# Fitting a minibinder to a CatA-like O-acetyltransferase

A protein surface that mixes aromatic rings, aliphatic side chains and charged groups poses a chemical problem: a binder must cover the greasy parts without leaving polar groups buried and unpaired. The site considered here, on a CatA-like O-acetyltransferase from Enterococcaceae, is such a surface.

Target sequence: MEFIKINLDTWNRKEHYEHFNALASCSFNVTEKIDITDLISFLKRNQINFYPAYLYLVSKSVNEIKELRMTILDGELGYYSVSNPSYTVFNKQENIFYSLVTEYNDDFELFLATYYQDNKLHKNSKRLSPQNKIGPNTINISSLPWVNFSAFDINLKYDDYLQPIITNGKYVVEQDFLIMPLSIRVNHSVTDGYHVGLFFERFKDNIRELIKNSYLTHR

The starting design is a three-helix minibinder of 68 residues: SDEDDDPEEVEELLNDVLDVLAEIGFTDQELDYFEWYQKDAPGGGFSKKELEEMLREAEEALEVLNRR

Computed backbone of the complex, before any changes:
Amino acid sequence: MEFIKINLDTWNRKEHYEHFNALASCSFNVTEKIDITDLISFLKRNQINFYPAYLYLVSKSVNEIKELRMTILDGELGYYSVSNPSYTVFNKQENIFYSLVTEYNDDFELFLATYYQDNKLHKNSKRLSPQNKIGPNTINISSLPWVNFSAFDINLKYDDYLQPIITNGKYVVEQDFLIMPLSIRVNHSVTDGYHVGLFFERFKDNIRELIKNSYLTHR
Amino acid sequence: SDEDDDPEEVEELLNDVLDVLAEIGFTDQELDYFEWYQKDAPGGGFSKKELEEMLREAEEALEVLNRR
């Protein structure tokens, strides 16, 4: 993992960054309906749980877009070469959530193995953050699998958090398709509508690539 | 929840919803969260009518998946 500095003198979004960074708060939320029918069908046939696959697909899409990995480190704007999903897990024994970070890997099967190992190691944790030495290069990923939403808003008290927050909701059947809401909240100082649109397109492309590559792997 | 709802009927509906969601592929932790939300969360829980609708939707989703 590296932190790659942005050269503000040559960056084509310098004026955008300075403009929106001068505002007290400038973030926005976008929600898109995603057809996940083929994804869910593929996962069910292969006995793969939805949540870790969802975490992988979001993480893969974010790791293809540097503007979604930007932060300030030691006063310098830059981005991490890779960011890892930070997600929540419910502890039934204590009726609380705890947070885990799983190292991203472009290899889907390796990501799944790491996810299950992390969950096994910290099963039933009583600590909110049971892992030691969590790096700052994280992707905040949330899930409301029981709430169908058409719009979703997250507001932070202090708007110096430049990284995205990504949330999915309950999917519904629309005709012969399973349609899931997917929301992304971004800081406008480093992200605009182009990057948000690209995230949604990469997410959909990555679903198709996952299904196609699994067929080739199992030949 | 609705004060007129029969607790035994709500519990049966909850279990039916959880069974279908498990077949669709939700994790045990996600199902545990749903159950906690229904039974124990402050200000939480779905009414009988809401659970019936959730069951119908989950069964319809499973039918879509089974046709594929």

All structures and binding outcomes described here come from prediction rather than experiment.

In the starting model, binder L21 in helix 1, F26 in the following loop, and Y33 and F34 in helix 2 gather around target W146. Helix 2 also covers target F90 and F97, while helix 3 runs past target K44, V173 and L178. Each candidate is built on the running best, initially this design, and compared with it.

## 1. Candidate D28E+F34L+W36S

The binder carrying D28E+F34L+W36S is predicted to underperform the running best, and the changes are dropped. All three lie in helix 2. Beforehand, binder F34 rests on target W146, binder W36 lies against target F90 and N95, and binder D28 has no steady partner. Afterwards, the binder cannot be placed with confidence. Trading a broad indole for a small serine plausibly costs useful packing, but the three effects cannot be separated.

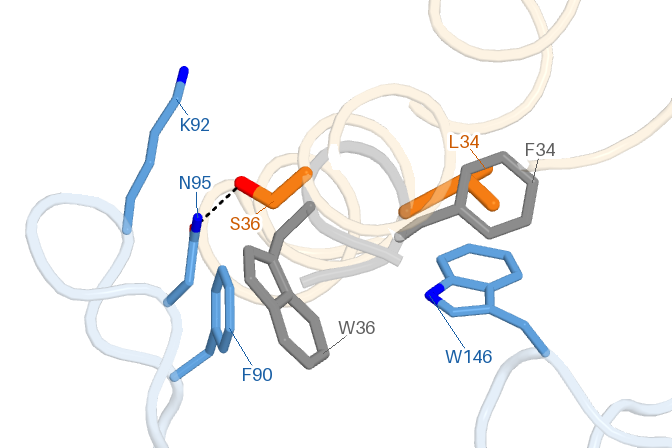
Binder changes W36S and F34L near target F90, K92, N95 and W146, with old side chains in gray, new ones in orange and target residues in blue. These views use one predicted model apiece and draw its polar contacts as dashes; the discussion ignores those that don't recur across predictions.

## 2. Candidate D28E+Y33H+F34L

Once D28E+Y33H+F34L is introduced, the predicted interaction strengthens, making this the running best. Like the tyrosine before it, binder H33 lies against target F90 and F97, but it meets target W146 through a hydrogen bond in place of packing. Binder L34 still covers that tryptophan, and binder E28 has no steady partner.

Histidine's flat, polar ring may suit this spot, although no change is isolated. Since D28E and F34L are tolerated here, suspicion for the previous result leans toward W36S.

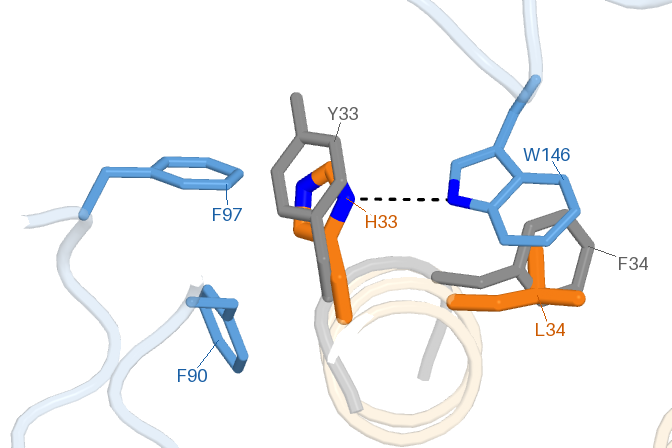
Binder changes Y33H and F34L beside target F90, F97 and W146.

## 3. Candidate H33E+E35D+A61I

For H33E+E35D+A61I, the predicted binding verdict is unfavorable, and the running best stands. Binder residue 33 leaves its aromatic partners and, like binder D35, only grazes target K92. In helix 3, binder I61 settles against target V173 and L178, which alanine hardly reaches.

The whole binder shifts, however, separating its L21 from target W146 and breaking the backbone hydrogen bonds from its G25 to target N49 and F50. A local gain in packing can accompany a poorer overall fit.

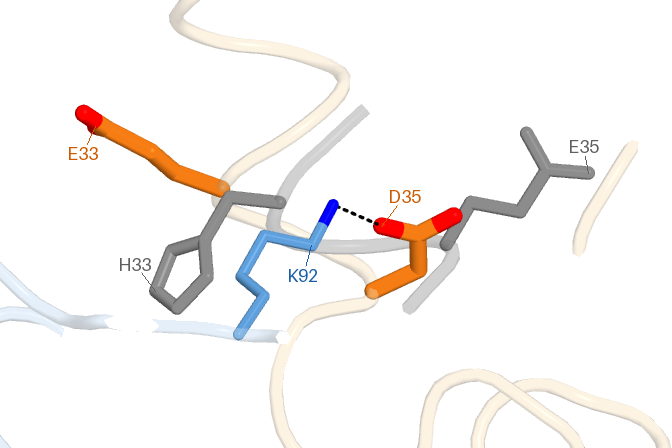
Binder changes H33E and E35D near target K92, with the old binder laid onto the new pose.

## 4. Candidate L21Y+E23K+R67Q

Introducing L21Y+E23K+R67Q sharply lowers predicted affinity, so none of it is kept. In the running best, binder L21 sits against target W146, binder E23 brushes target K44, and binder R67 in helix 3 forms a salt bridge with target D176. The candidate has no reliable placement. Tyrosine may crowd the tryptophan, lysine may repel the target's lysine, and glutamine lacks the charge for a salt bridge. Any of these could contribute.

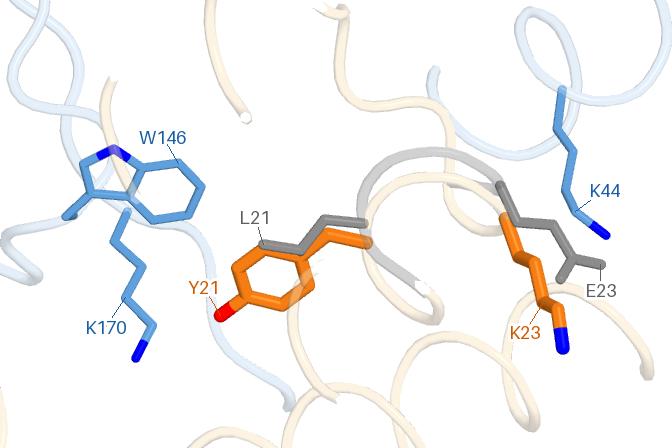
Binder changes L21Y and E23K with target K44, W146 and K170.

## 5. Candidate H33E

Following H33E alone, the complex shows severely impaired binding in the prediction, and the histidine stays. Binder H33 lies on target F90 and F97 and hydrogen-bonds to target W146, whereas the glutamate version finds no convincing bound arrangement. In this version of the binder, exchanging a ring for a negative charge beside aromatic side chains appears costly.

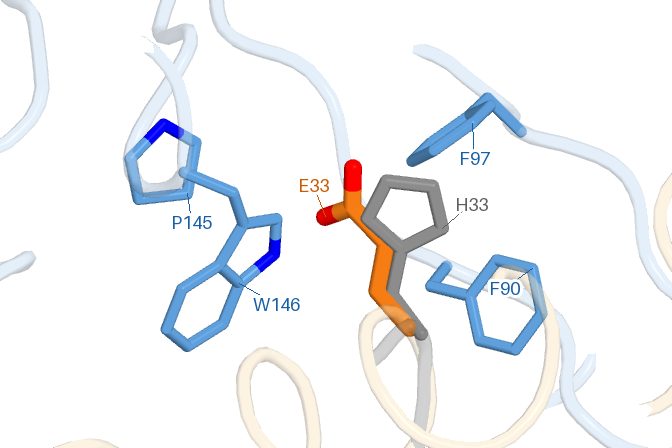
Binder change H33E among target F90, F97, P145 and W146.

## 6. Candidate Q29S

With Q29S, the binder is predicted to fall far short of the running best, which is retained. Binder Q29, early in helix 2, leans on target V89. With serine there, the model cannot settle on a trustworthy pose. The shorter side chain may give up packing that this particular design depends on.

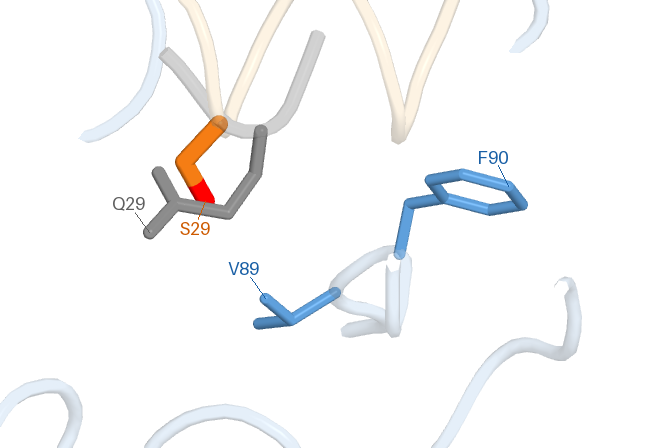
Binder change Q29S near target V89 and F90, with the variant laid onto the earlier design's pose.

## 7. Candidate F26W

Once F26W is introduced, the modelled interaction weakens, so phenylalanine remains. Binder F26 reaches from its loop to target W146 and Y171, while the tryptophan lies on target P145 instead. Binder H33, Y37 and F46 gain packing against target W146, but binder L21 loses it. The larger ring seems not to fit the space that phenylalanine occupies, and the new contacts apparently do not compensate.

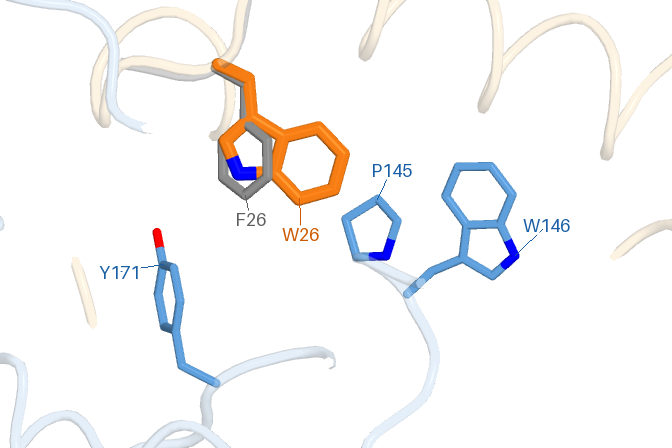
Binder change F26W beside target P145, W146 and Y171.

## 8. Candidate Q29S+H33E+A61I

For Q29S+H33E+A61I, the computed verdict is favorable, and all three changes enter the running best. Binder S29 exchanges packing on target V89 for a hydrogen bond to the backbone of target F90. Binder E33 lies against target F90 and F97, and binder I61 reaches target Y171 and L178.

Elsewhere, binder E28 gains a salt bridge with target K123, binder E30 a backbone hydrogen bond to target W146, and binder V64 contact with target L178. Binder R68 loses its salt bridge with target D38.

Q29S and H33E each do great harm alone, so the effects clearly do not add. Isoleucine may steady helix 3 enough for helix 2 to use its new side chains. Yet A61I also accompanies H33E in candidate 3, so the credit belongs to the combination.

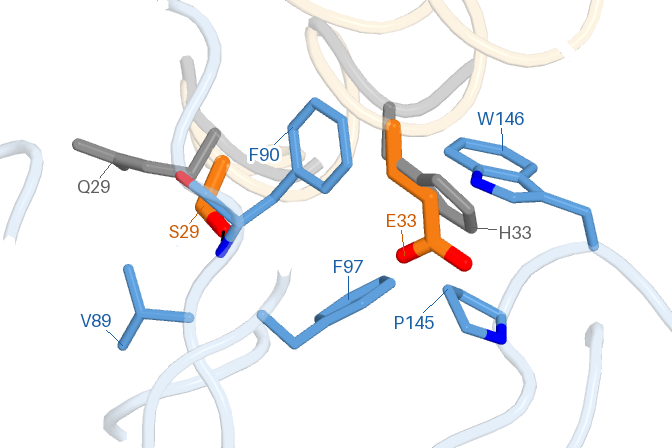
Binder changes H33E and Q29S with target V89, F90, F97, P145 and W146.

## 9. Candidate E33N+D40P+E57N

Introducing E33N+D40P+E57N lowers the expected affinity, and the candidate is set aside. Binder residue 33 leaves target F90 and F97 and only skims target K92. Neutral binder N57 cannot keep glutamate's salt bridge to target K170. Binder residue 40 moves from the fringe of target N95 onto target W146, though proline may strain helix 2.

The binder shifts, bringing its loop against target K44 and Q47, while binder L21 and G25 lose their usual partners. Which change drives the movement is unresolved.

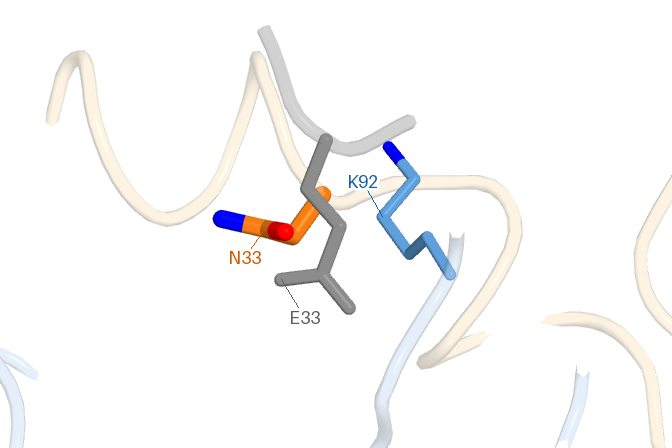
Binder change E33N near target K92, with the old binder laid onto the new pose.

## 10. Candidate E33F

Following E33F, the complex shows improved predicted binding, and this design becomes the running best. Binder F33 keeps the contacts with target F90 and F97 and adds target W146. Binder E30 gives up its packing on target Y51 and its backbone hydrogen bond to target W146.

Because the change comes alone, it earns the credit. A nonpolar ring probably complements this aromatic cluster while avoiding the cost of stripping water from a carboxylate.

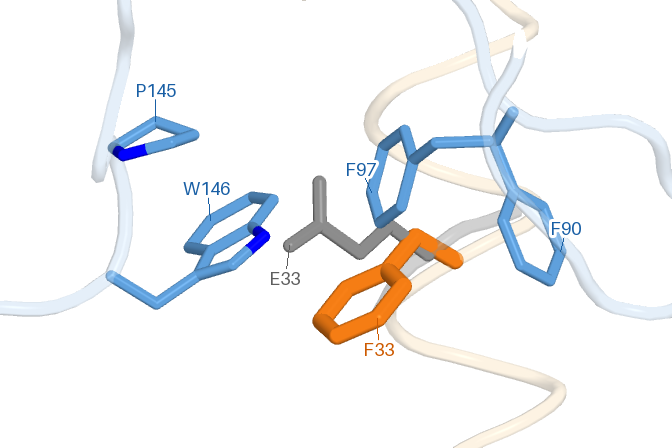
Binder change E33F among target F90, F97, P145 and W146.

## 11. Candidate F33I+E57F+N66E

The binder carrying F33I+E57F+N66E is predicted to underperform by a wide margin and is discarded. Binder I33 touches the same aromatic residues as phenylalanine. In helix 3, binder F57 replaces the salt bridge to target K170 with packing on target K170 and V172. Binder L65 loses target K44, as does binder residue 66, whose contact is faint to begin with. Binder E30 gains contacts with target P145 and W146.

The missing ring or charge pair could matter, but the contacts do not readily explain so large a drop.

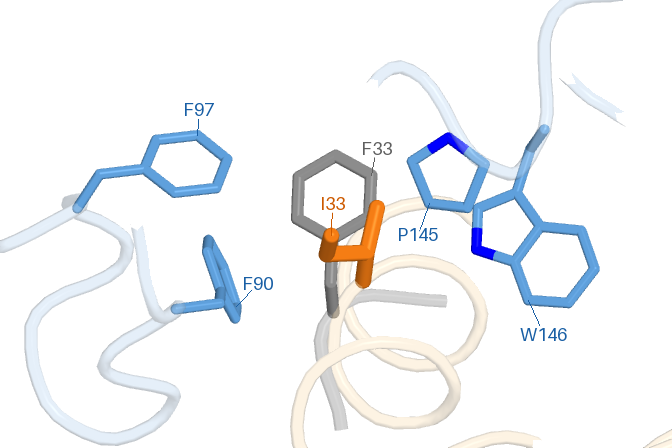
Binder change F33I among target F90, F97, P145 and W146.

## 12. Candidate F26N

Once F26N is introduced, the predicted interaction weakens greatly, and the change is dropped. Where binder F26 nestles against target W146 and Y171, asparagine makes only glancing contact with target N49, F50 and Y171. Binder L21 also leaves target W146, and binder G25 loses its backbone hydrogen bonds to target N49 and F50. The phenyl ring thus seems both to fill a hydrophobic space and to help position its neighbors.

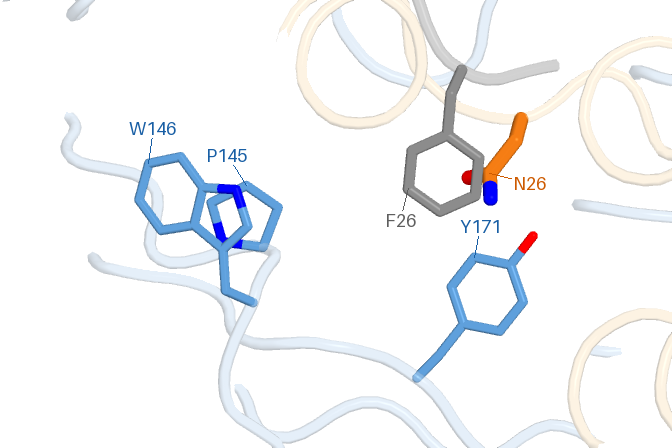
Binder change F26N beside target P145, W146 and Y171.

## 13. Candidate F26S+E28D+E60I

For F26S+E28D+E60I, the predicted verdict is strongly unfavorable, leaving the running best in place. Binder S26 makes a backbone hydrogen bond to target N49 but no longer covers target W146 and Y171. Binder residue 28 loses what is by now a marginal contact with target K123, and binder residue 60 stays on target V173. Given the result for F26N, loss of the ring is the likeliest cause, though it is not isolated here.

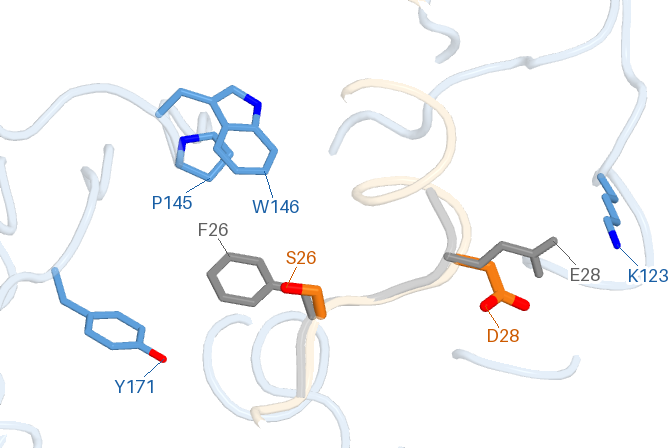
Binder changes F26S and E28D with target K123, P145, W146 and Y171.

## 14. Candidate F33Y

Introducing F33Y keeps predicted affinity about the same, and the running best retains phenylalanine. Either ring at binder position 33 lies against target F90, F97 and W146. The shared aromatic surface appears to do the work, with the hydroxyl bringing no evident benefit or penalty.

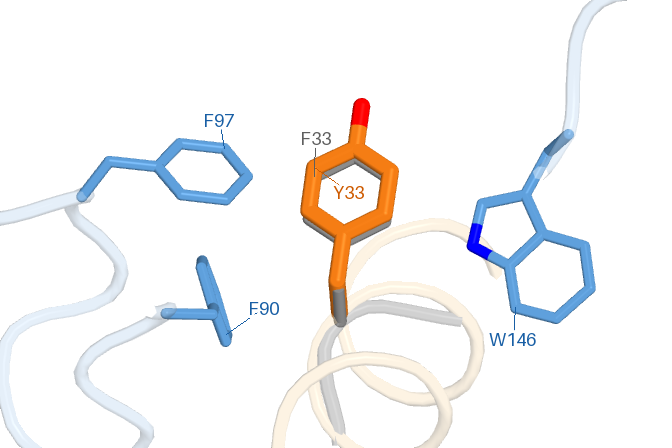
Binder change F33Y beside target F90, F97 and W146.

## 15. Candidate E30Q+F33E+W36E

Following E30Q+F33E+W36E, computed binding is severely impaired, and the changes are not kept. In the running best, binder E30 only skirts target Y51, P145 and W146, while binder F33 and W36 both cover target F90 and its neighbors. No dependable pose emerges for the candidate. Replacing both rings with carboxylates probably removes much of the hydrophobic face of helix 2 and crowds more charge into an already acidic stretch.

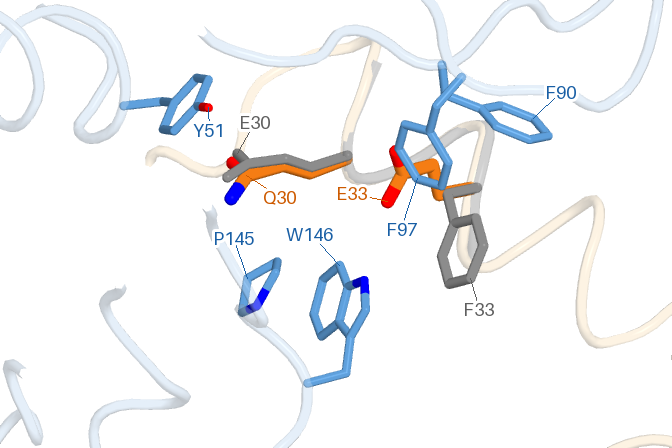
Binder changes F33E and E30Q near target Y51, F90, F97, P145 and W146, with the variant laid onto the earlier design's pose.

## 16. Candidate S29N+L34I+M54A

With S29N+L34I+M54A, the binder is expected to bind far less well than the running best, which stands. Binder N29 preserves the hydrogen bond to the backbone of target F90 and adds packing on target V89 and F90. Binder I34, however, loses leucine's hold on target W146 and scarcely reaches target P145. Binder F26 parts from target Y171, and binder R68 from target T37.

Isoleucine branches nearer the backbone than leucine and may fit poorly here. Binder residue 54 has no steady target contact in either form, but shrinking it could disturb the binder's own fold.

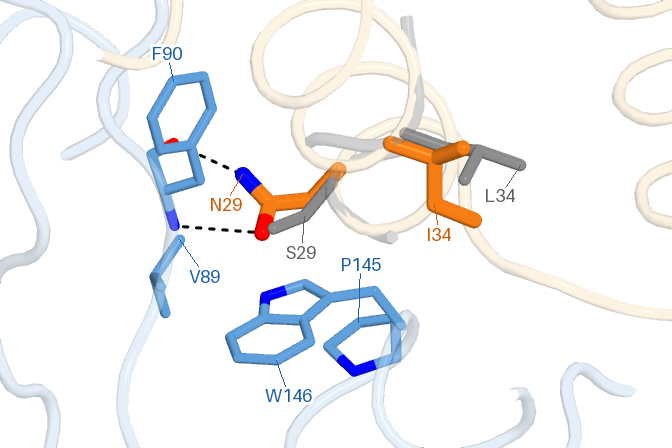
Binder changes S29N and L34I with target V89, F90, P145 and W146.

## 17. Candidate E23G

Once E23G is introduced, the predicted interaction persists essentially unaltered, and the change is not adopted. Binder residue 23 in helix 1 only brushes target K44, whether it is glutamate or glycine. Its side chain seems to contribute little, a reminder that nearby opposite charges need not form a useful pair.

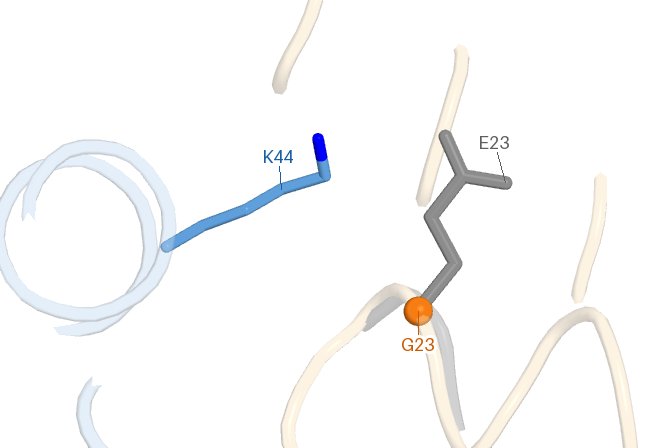
Binder change E23G near target K44.

## What this target wants from a binder

The best design overall is candidate 10: SDEDDDPEEVEELLNDVLDVLAEIGFTESELDFLEWYQKDAPGGGFSKKELEEMLREAEEILEVLNRR

It differs from the start by D28E+Q29S+Y33F+F34L+A61I and is predicted to bind far better, with a confidently modelled interface. Because tyrosine and phenylalanine perform alike at position 33 in this design, the net gain probably rests on some combination of the other changes.

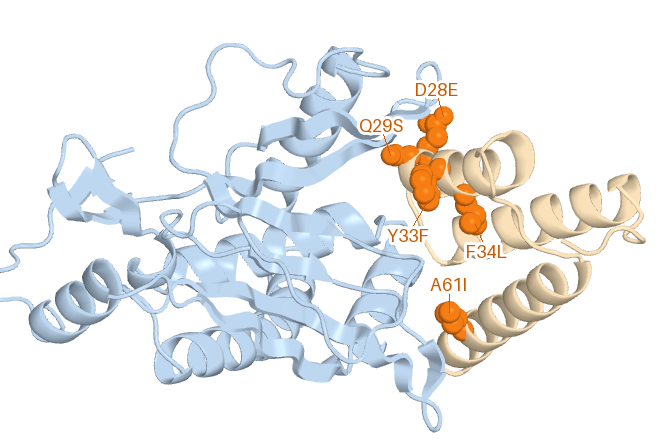
The whole final complex, with the target in pale blue, the binder in pale orange and side chains that differ from the start as orange spheres.

The predictions favor a closely fitted hydrophobic surface around target W146. Binder position 26 does best with phenylalanine, against target W146 and Y171. Binder position 33 favors phenylalanine or tyrosine, spanning target F90, F97 and W146. Binder L21, L34 and W36 complete this surface, although the evidence for them comes from grouped changes.

Along helix 3, the favored design places aliphatic binder residues I61, V64 and L65 over target L178. Polar contacts appear to set the alignment: the backbone of binder G25 bonds to target N49 and F50, and binder S29, in the company of I61, bonds to the backbone of target F90. Binder D32 and E57 pair with target K92 and K170, respectively, and binder R67 and R68 with target D176.

The predictions argue against a larger ring or a small polar residue at binder position 26, against replacing the interface rings of helix 2 with charges, and against changes that pull the binder's loop off target N49 and F50. More tentatively, they favor keeping the salt bridges of helix 3. They also favor judging changes in context, since two that are harmful alone can belong to a better combination.